The binder covers a patch of loops, strands and a short helical stretch on a CENP-V/GFA domain-containing protein from Sistotremastrum, where hydrophobic side chains lie among polar ones.

Target sequence: MSTPAAAEPASQTYKGHCHCGKFAYEFKHPSLDEYKAMTCNCSICSRKAYVHSKFLPVDDITFTSGSREELSKYIWKNGVVHHLFCPVDGCAVGAYVAPQNAMSINLNNVEDIDIAKVDKFMNNGKDS

Starting nanobody: EVQLVESGGGLVQAGGSLRLSCVASGISFSHLFMAWYRQPPGNERDWVATILFQQRFYADSVKGRFTVSRDNAKNTLYLQMNSLEPEDTATYYCWDDYDFIWGQGTLVTVSS

A model of the two together, with the target as the first chain:
Amino acid sequence: MSTPAAAEPASQTYKGHCHCGKFAYEFKHPSLDEYKAMTCNCSICSRKAYVHSKFLPVDDITFTSGSREELSKYIWKNGVVHHLFCPVDGCAVGAYVAPQNAMSINLNNVEDIDIAKVDKFMNNGKDS
Amino acid sequence: EVQLVESGGGLVQAGGSLRLSCVASGISFSHLFMAWYRQPPGNERDWVATILFQQRFYADSVKGRFTVSRDNAKNTLYLQMNSLEPEDTATYYCWDDYDFIWGQGTLVTVSS
């Protein structure tokens, strides 16, 4: 039998929240056992210590406490990138990219995963 | 100064293929977000494809036919266009989130 075309990894629902719990959210994402998450060495990503999920359409992220619109934001690159964080505890929730209407979730905020075991690669944003 | 230079456009028959290139000149660096747009004759500029880190996004009209890619070592963004249709006729522009600049564009004409 022929080798099948590469299949998309199975998706599952993940839950994340800021430390204080004011913001909580759910999203479907390919299994983190099979997803290579991005880190970035640019100055803002370094300071936020992001481990980025795949960028998801914002409608695929459901807030179960708070809302995306209530998050504080740091607007970067003339409105292209919004860094979203909890106004109470400062937890970096994710990075929103306006032209795509999509955002990453900071995987450090995701429940029930061992972030150290998530496979990662580093995007070189420092020289940009 | 940083400039974006598109190339690879031309006249092609429907069903054909072209590969567009966009070279960033000036200070060499990795880009967070690069995109292709197109402007059909007499129409507004429409989004075509984006490369954001390792993710690729496509307009519905080009999914399965176009592939965006980049070579960060060469500061080059590519658009592979297959199964071209007359509706793909447009001037194609690359865009770069670092400087919010556009290239001068490269014309693609698809004849029926």

Residues are numbered sequentially along each chain, not by an antibody scheme. All structures and outcomes here are computed, not measured. Each variant is built on the incumbent, the best design so far, and compared with it.

## Variant 1

S28R/S30L alters CDR1, where Ser28 grazes target Asp127 and Ser30 hydrogen-bonds to the backbone of target Asn124. The resulting binder is predicted to be about as tight as the incumbent, which stays. Arg28 rests against Asp127, while Leu30 makes no lasting contact. Either the lost bond matters little or the arginine offsets it.

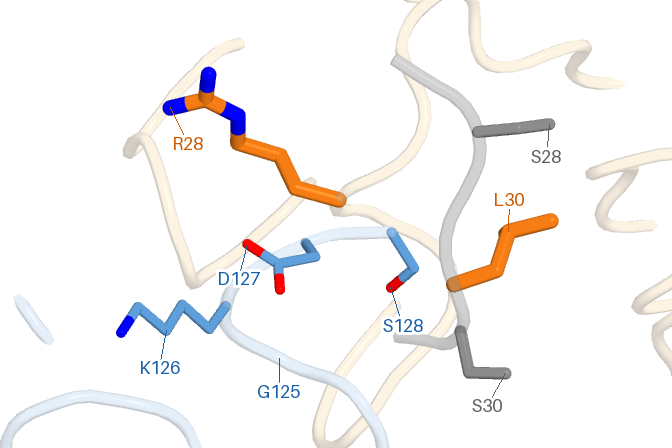
S28R/S30L near target Lys126 and Asp127, with old side chains gray and overlaid on the new pose, new ones orange and target residues blue. Throughout, dashed lines are the polar contacts of just the one model drawn; some don't hold up in repeat predictions, and the text doesn't count them.

## Variant 2

L52F/F53Y/D97H/F100V changes two loops. In CDR2, Leu52 touches target Phe55 and Val97, and Phe53 touches target Met38, Phe55 and Asn123. In CDR3, Asp97 forms a salt bridge with target Lys77, and Phe100 lies against target Lys77, Asn78 and Val80.

The predicted interaction loses much of its strength, and no reliable pose emerges. Crowding in CDR2 or the loss of Asp97's charge could be responsible.

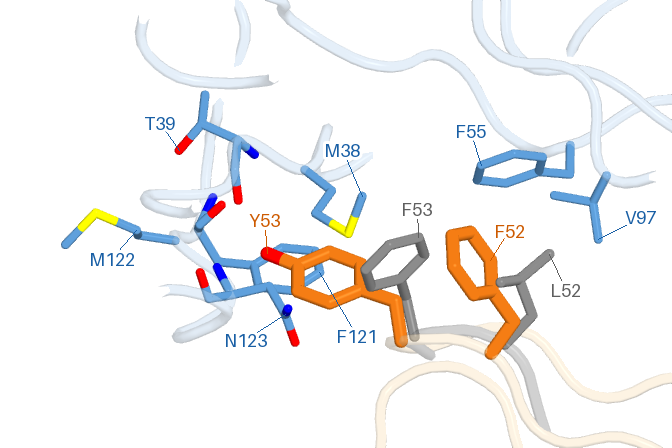
F53Y/L52F on the incumbent's pose, near target Met38, Phe55 and Val97.

## Variant 3

F29V/L32R replaces CDR1's Phe29, which has no stable target contact, and Leu32, which rests on target Lys77. In the model, this variant seems to bind about as strongly as the incumbent, and it is not kept.

Arg32 only brushes target Asn123 and Ser128. As the binder shifts, its Phe57 gains target Ala102, but its Phe33 and Leu52 lose some packing, perhaps an even trade.

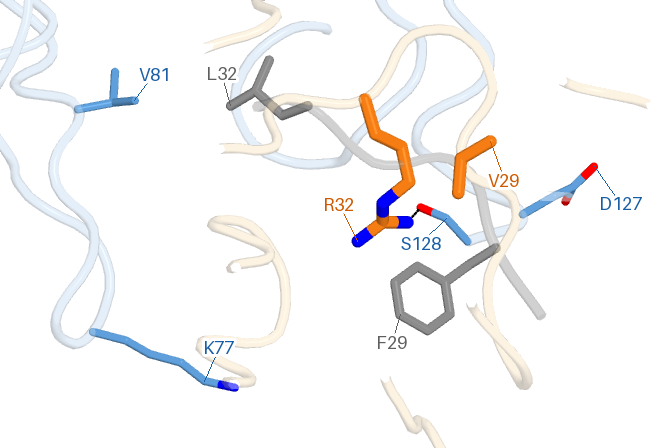
L32R/F29V near target Lys77, Val81 and Ser128.

## Variant 4

L52P/Y98H removes Leu52 from target Phe55 and Val97, and replaces CDR3's Tyr98, which skims target Lys77. This binder is predicted to underperform the incumbent badly, with no dependable pose. Proline is the likelier culprit, since it shortens a hydrophobic contact and constrains the CDR2 backbone.

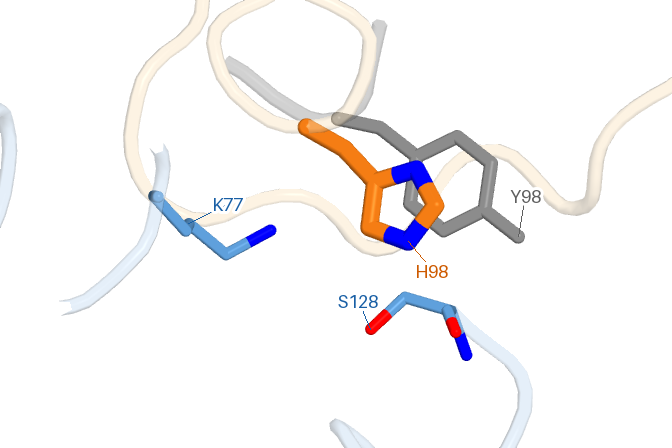
Y98H on the incumbent's pose, near target Lys77 and Ser128.

## Variant 5

T50N/D97N changes CDR2's Thr50, which touches and hydrogen-bonds to target Gln100, and Asp97, the partner of target Lys77. Owing to these substitutions, the modelled complex weakens sharply and its placement becomes uncertain. Asn97 cannot form a salt bridge, and Asn50 lacks threonine's compact branched shape. Either could matter.

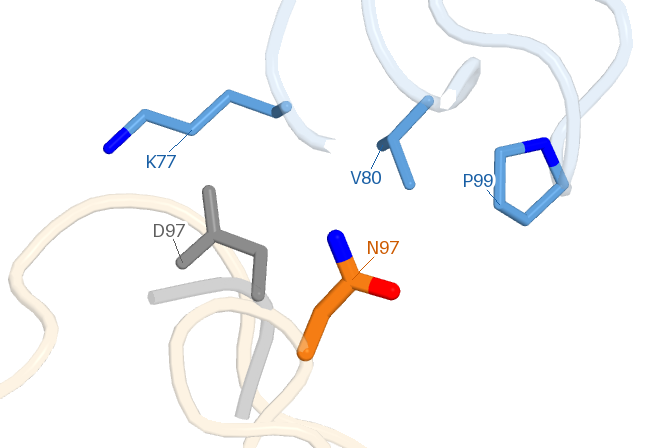
D97N near target Lys77, Val80 and Pro99.

## Variant 6

Q55F/F100R replaces CDR2's Gln55, which lies against target Lys54 and Phe55 and hydrogen-bonds to the latter's backbone. It also takes Phe100 off target Lys77, Asn78 and Val80.

Carrying both, the binder is predicted to be far weaker, without a convincing pose. Phenylalanine has no side-chain group for that hydrogen bond, and arginine may be repelled by Lys77.

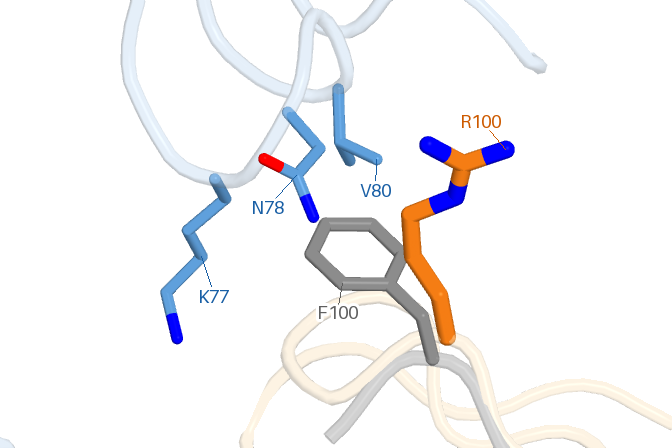
F100R on the incumbent's pose, near target Lys77, Asn78 and Val80.

## Variant 7

S28K/F33H/F57Y/F100L spans all three CDRs. Ser28 is at the rim near target Asp127, and Phe33 covers target Val80, Val97, Pro99 and Gln100. Phe57 also meets Gln100, while binder Phe100 sits by target Lys77, Asn78 and Val80.

The result is a far looser predicted binder with no settled pose. Polar histidine may suit the valines poorly, though no substitution is isolated.

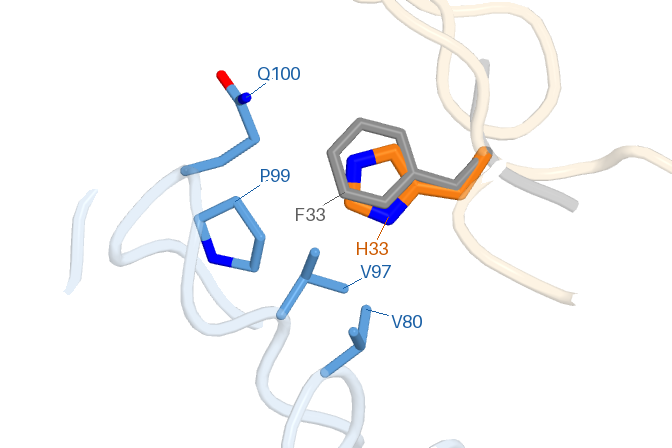
F33H on the incumbent's pose, near target Val80, Val97, Pro99 and Gln100.

## Variant 8

S30N/F33Y/T50V/L52H alters Ser30 and Thr50, which hydrogen-bond to target Asn124 and Gln100 respectively. It also changes Phe33 and Leu52, which share target Val97.

The computed interaction loses a great deal of strength, and the pose is unreliable. One plausible cause is His52, which would bring a polar ring to hydrophobic target Phe55 and Val97.

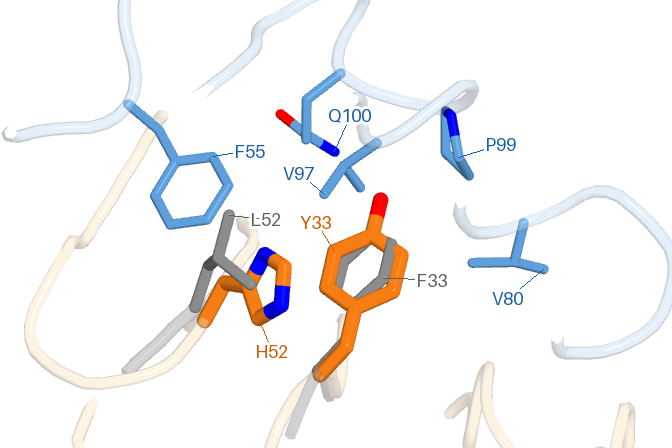
F33Y/L52H on the incumbent's pose, near target Phe55, Val80 and Val97.

## Variant 9

S28K/F33D/F53L/Y98F changes the peripheral Ser28 and Tyr98 along with two well-packed rings, Phe33 on target Val80 and Val97, and Phe53 on target Met38 and Phe55.

The variant seems to bind far less strongly in the prediction, which cannot place it with confidence. Burying aspartate against valines is probably costly, and Leu53 offers less surface than a ring.

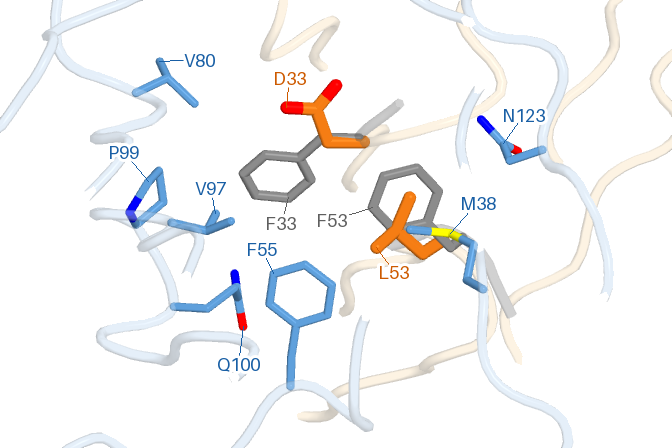
F53L/F33D on the incumbent's pose, near target Met38, Phe55, Val80 and Val97.

## Variant 10

F53M/Y98D replaces Phe53, on target Met38, Phe55 and Asn123, and Tyr98, at the edge of target Lys77. This binder is predicted to underperform the incumbent, which remains the starting design.

Met53 contacts target Met38, His52 and Phe55, and Asp98 meets target Trp76. However, the pose moves, and binder Phe33 and Trp47 lose their packing on target Gln100. Flexible methionine may anchor the loop less well than a ring.

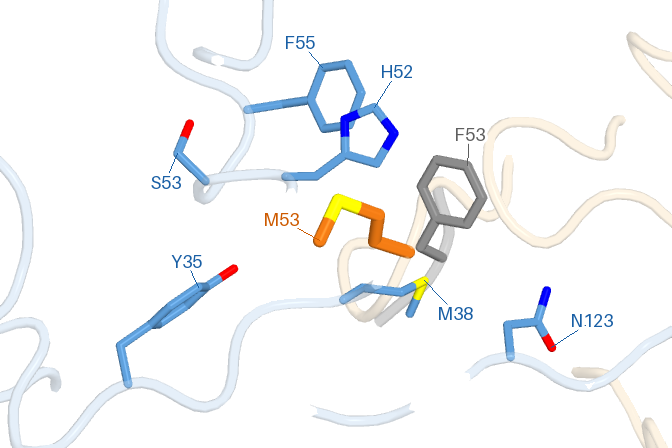
F53M near target Met38, His52 and Phe55.

## Variant 11

Q55F/F100N again removes Gln55 from target Lys54 and Phe55, this time with asparagine replacing the Phe100 beside target Asn78. With this pair, the predicted complex weakens greatly and has no trustworthy pose. Q55F is shared with variant 6, which suggests that the glutamine's hydrogen bond matters, although position 100 changes in both.

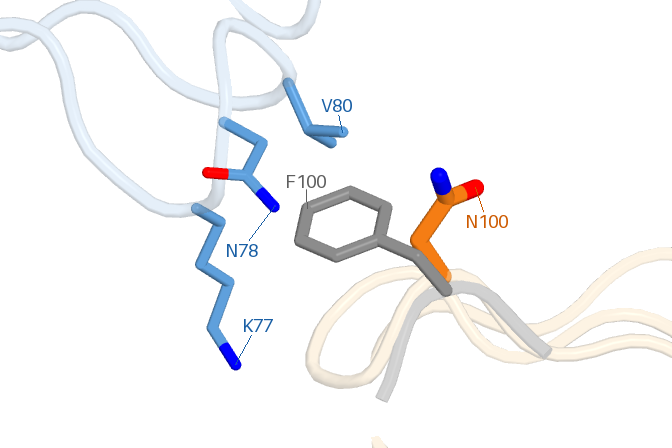
F100N on the incumbent's pose, near target Lys77, Asn78 and Val80.

## Variant 12

F53W/Y98K revisits Phe53, against target Met38, Phe55 and Asn123, and Tyr98, lightly touching target Lys77. Carrying these substitutions, the binder is predicted to be stronger, and it becomes the incumbent.

Trp53 lies on target Met38 and Phe121, and Lys98 reaches target Ser128. In the shifted pose, binder Leu32 gains target Met38, framework Trp47 gains target Pro99, and Phe33 trades Pro99 for target Val81. The larger ring may seat the binder better, but Lys98 could contribute too.

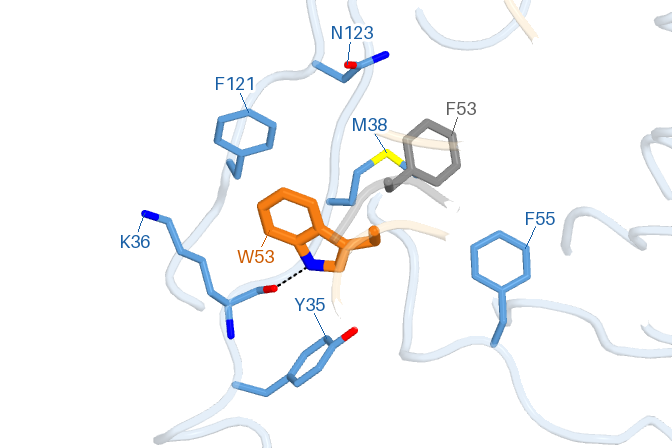
F53W near target Met38, Phe55 and Phe121.

## Variant 13

L32W/D99T changes Leu32, now against target Met38 and Asn123, and CDR3's Asp99, which has no persistent contact. The resulting binder is modelled as about as tight as the incumbent and is set aside.

Trp32 keeps both contacts and adds target Phe55, while Thr99 stays clear of the target. There appears to be room at position 32, but filling it brings no evident benefit.

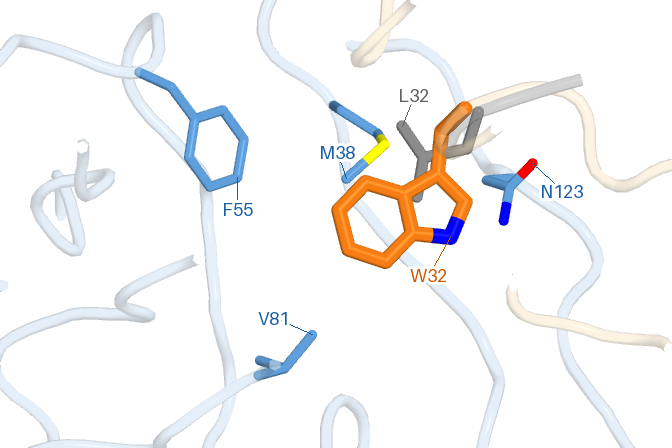
L32W near target Met38, Phe55 and Asn123.

## Variant 14

F57Y/K98Y adds a hydroxyl to Phe57, which sits on target Gln100 and Ala102, and returns Lys98, beside target Ser128, to tyrosine. The predicted interaction loses strength heavily, leaving no credible pose. The hydroxyl may not fit, or Tyr98 may not suit the pose adopted with Trp53.

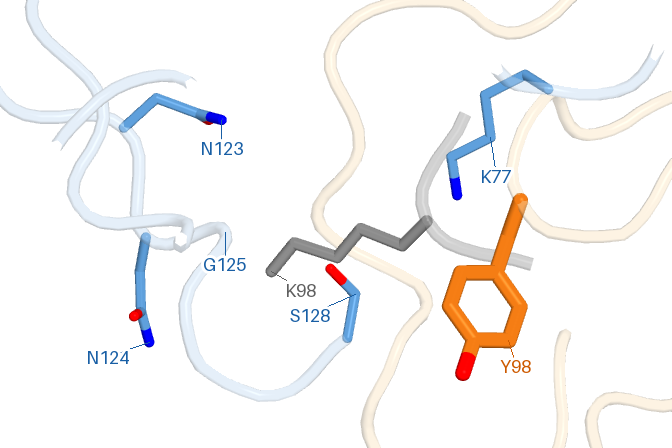
K98Y near target Lys77, Asn123 and Ser128.

## Variant 15

L32I/K98V puts beta-branched residues in place of Leu32, on target Met38 and Asn123, and Lys98, on target Ser128. By prediction, the variant binds less strongly than the incumbent and is dropped.

Ile32 keeps Asn123 but loses Met38. Val98 gives up Ser128, though its backbone hydrogen-bonds to target Lys77. The lost packing may outweigh that bond.

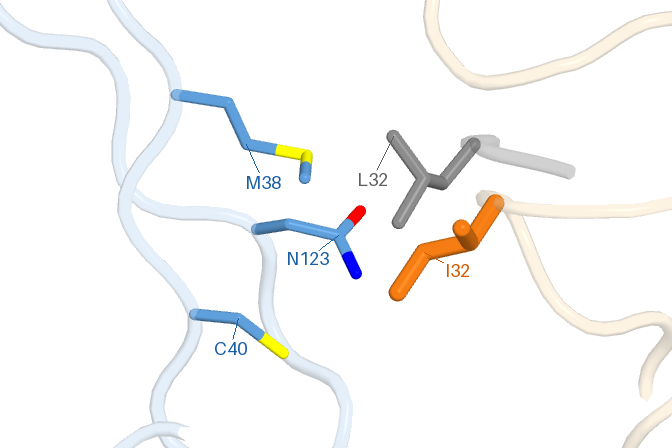
L32I near target Met38, Cys40 and Asn123.

## Variant 16

F29D/D97Y/K98D/F100D changes Phe29, still without a lasting contact, and much of CDR3. There, Asp97 now makes a backbone hydrogen bond to target Lys77, Lys98 touches target Ser128, and Phe100 touches target Asn78.

This binder is predicted to outperform the incumbent and replaces it. Tyr97 keeps the backbone bond and adds packing on target Lys77 and Val81. Asp98 hydrogen-bonds to target Asn123 and makes backbone bonds with Lys77 and Ser128. Asp100 only grazes Lys77, and Asp29 makes no stable contact. Binder Ser30 regains its bond to target Asn124, while Phe33 loses target Val81 and Gln100.

The new ring and the acidic loop plausibly complement the lysine's hydrocarbon stem and positive tip. Neither Asp97 nor Phe100 is indispensable in this setting.

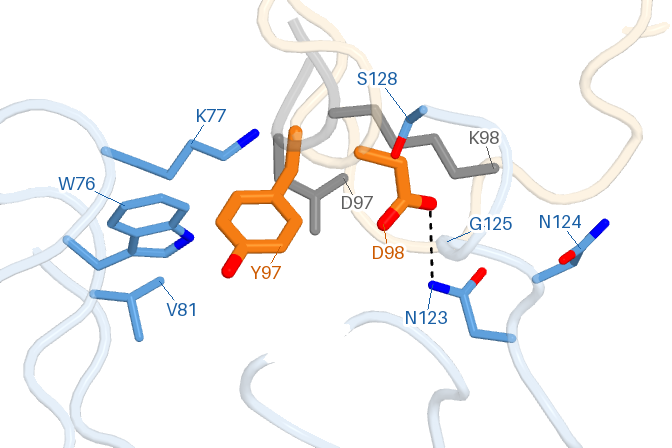
K98D/D97Y near target Lys77, Val81, Asn123 and Ser128.

## Variant 17

F33Y/T50V changes Phe33, on target Val80 and Val97, and Thr50, hydrogen-bonded to target Gln100. Owing to this pair, the modelled complex strengthens, and both substitutions are kept.

Tyr33 stays on the valines and takes over hydrogen bonding to Gln100, while Val50 preserves the packing there. The pose adjusts so that binder Trp47 bonds to the backbone of target Pro99 and Trp53 meets target His52 and Phe55, although Ser30 and Leu32 lose some packing.

The two substitutions may compensate for each other. Both also appear in variant 8, whose poor showing may therefore reflect S30N, L52H or the earlier background.

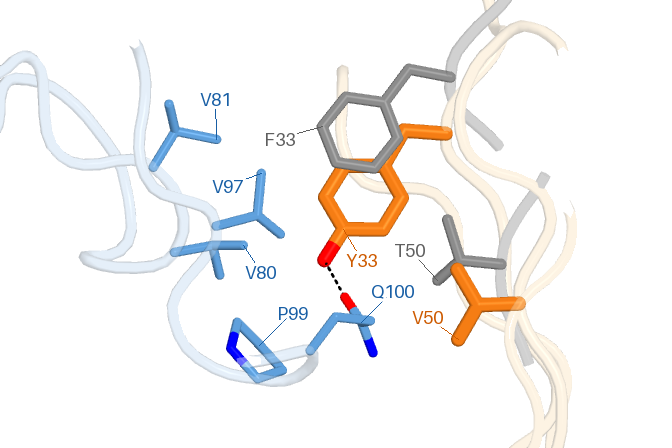
F33Y/T50V near target Val80, Val97 and Gln100.

## What the target wants

The best design is variant 17, carrying F29D/F33Y/T50V/F53W/D97Y/Y98D/F100D. It is predicted to bind far better than the start, with a confidently modelled interface.

Final sequence: EVQLVESGGGLVQAGGSLRLSCVASGISDSHLYMAWYRQPPGNERDWVAVILWQQRFYADSVKGRFTVSRDNAKNTLYLQMNSLEPEDTATYYCWDYDDDIWGQGTLVTVSS

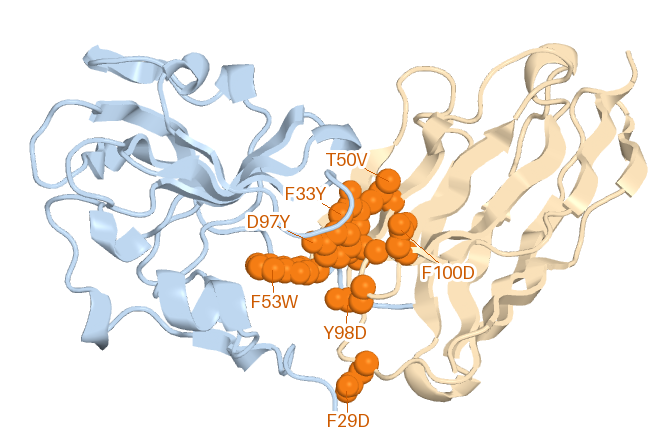
The final complex, with the target pale blue, the binder pale orange and side chains that differ from the start as orange spheres.

The predictions favor a hydrophobic center, with binder Tyr33 over target Val80 and Val97, Leu52 on target Phe55 and Val97, and a large aromatic at position 53 against target Met38. Binder Trp47, Val50 and Phe57 surround target Gln100, which has a hydrogen-bond partner in Tyr33. Binder Gln55 supplies a bond to the target backbone.

Around target Lys77, Asn78 and Val80, the favored CDR3 combines the rings of Trp95 and Tyr97 with aspartates at 98 and 100. Binder positions 28, 29, 30 and 99 look permissive, and position 32 accepts arginine or tryptophan without gain.

The models argue against histidine or aspartate at 33, replacing Leu52, shrinking the ring at 53, phenylalanine at 55 and tyrosine at 57. Each of these was tried alongside other substitutions, so the cautions remain inferences.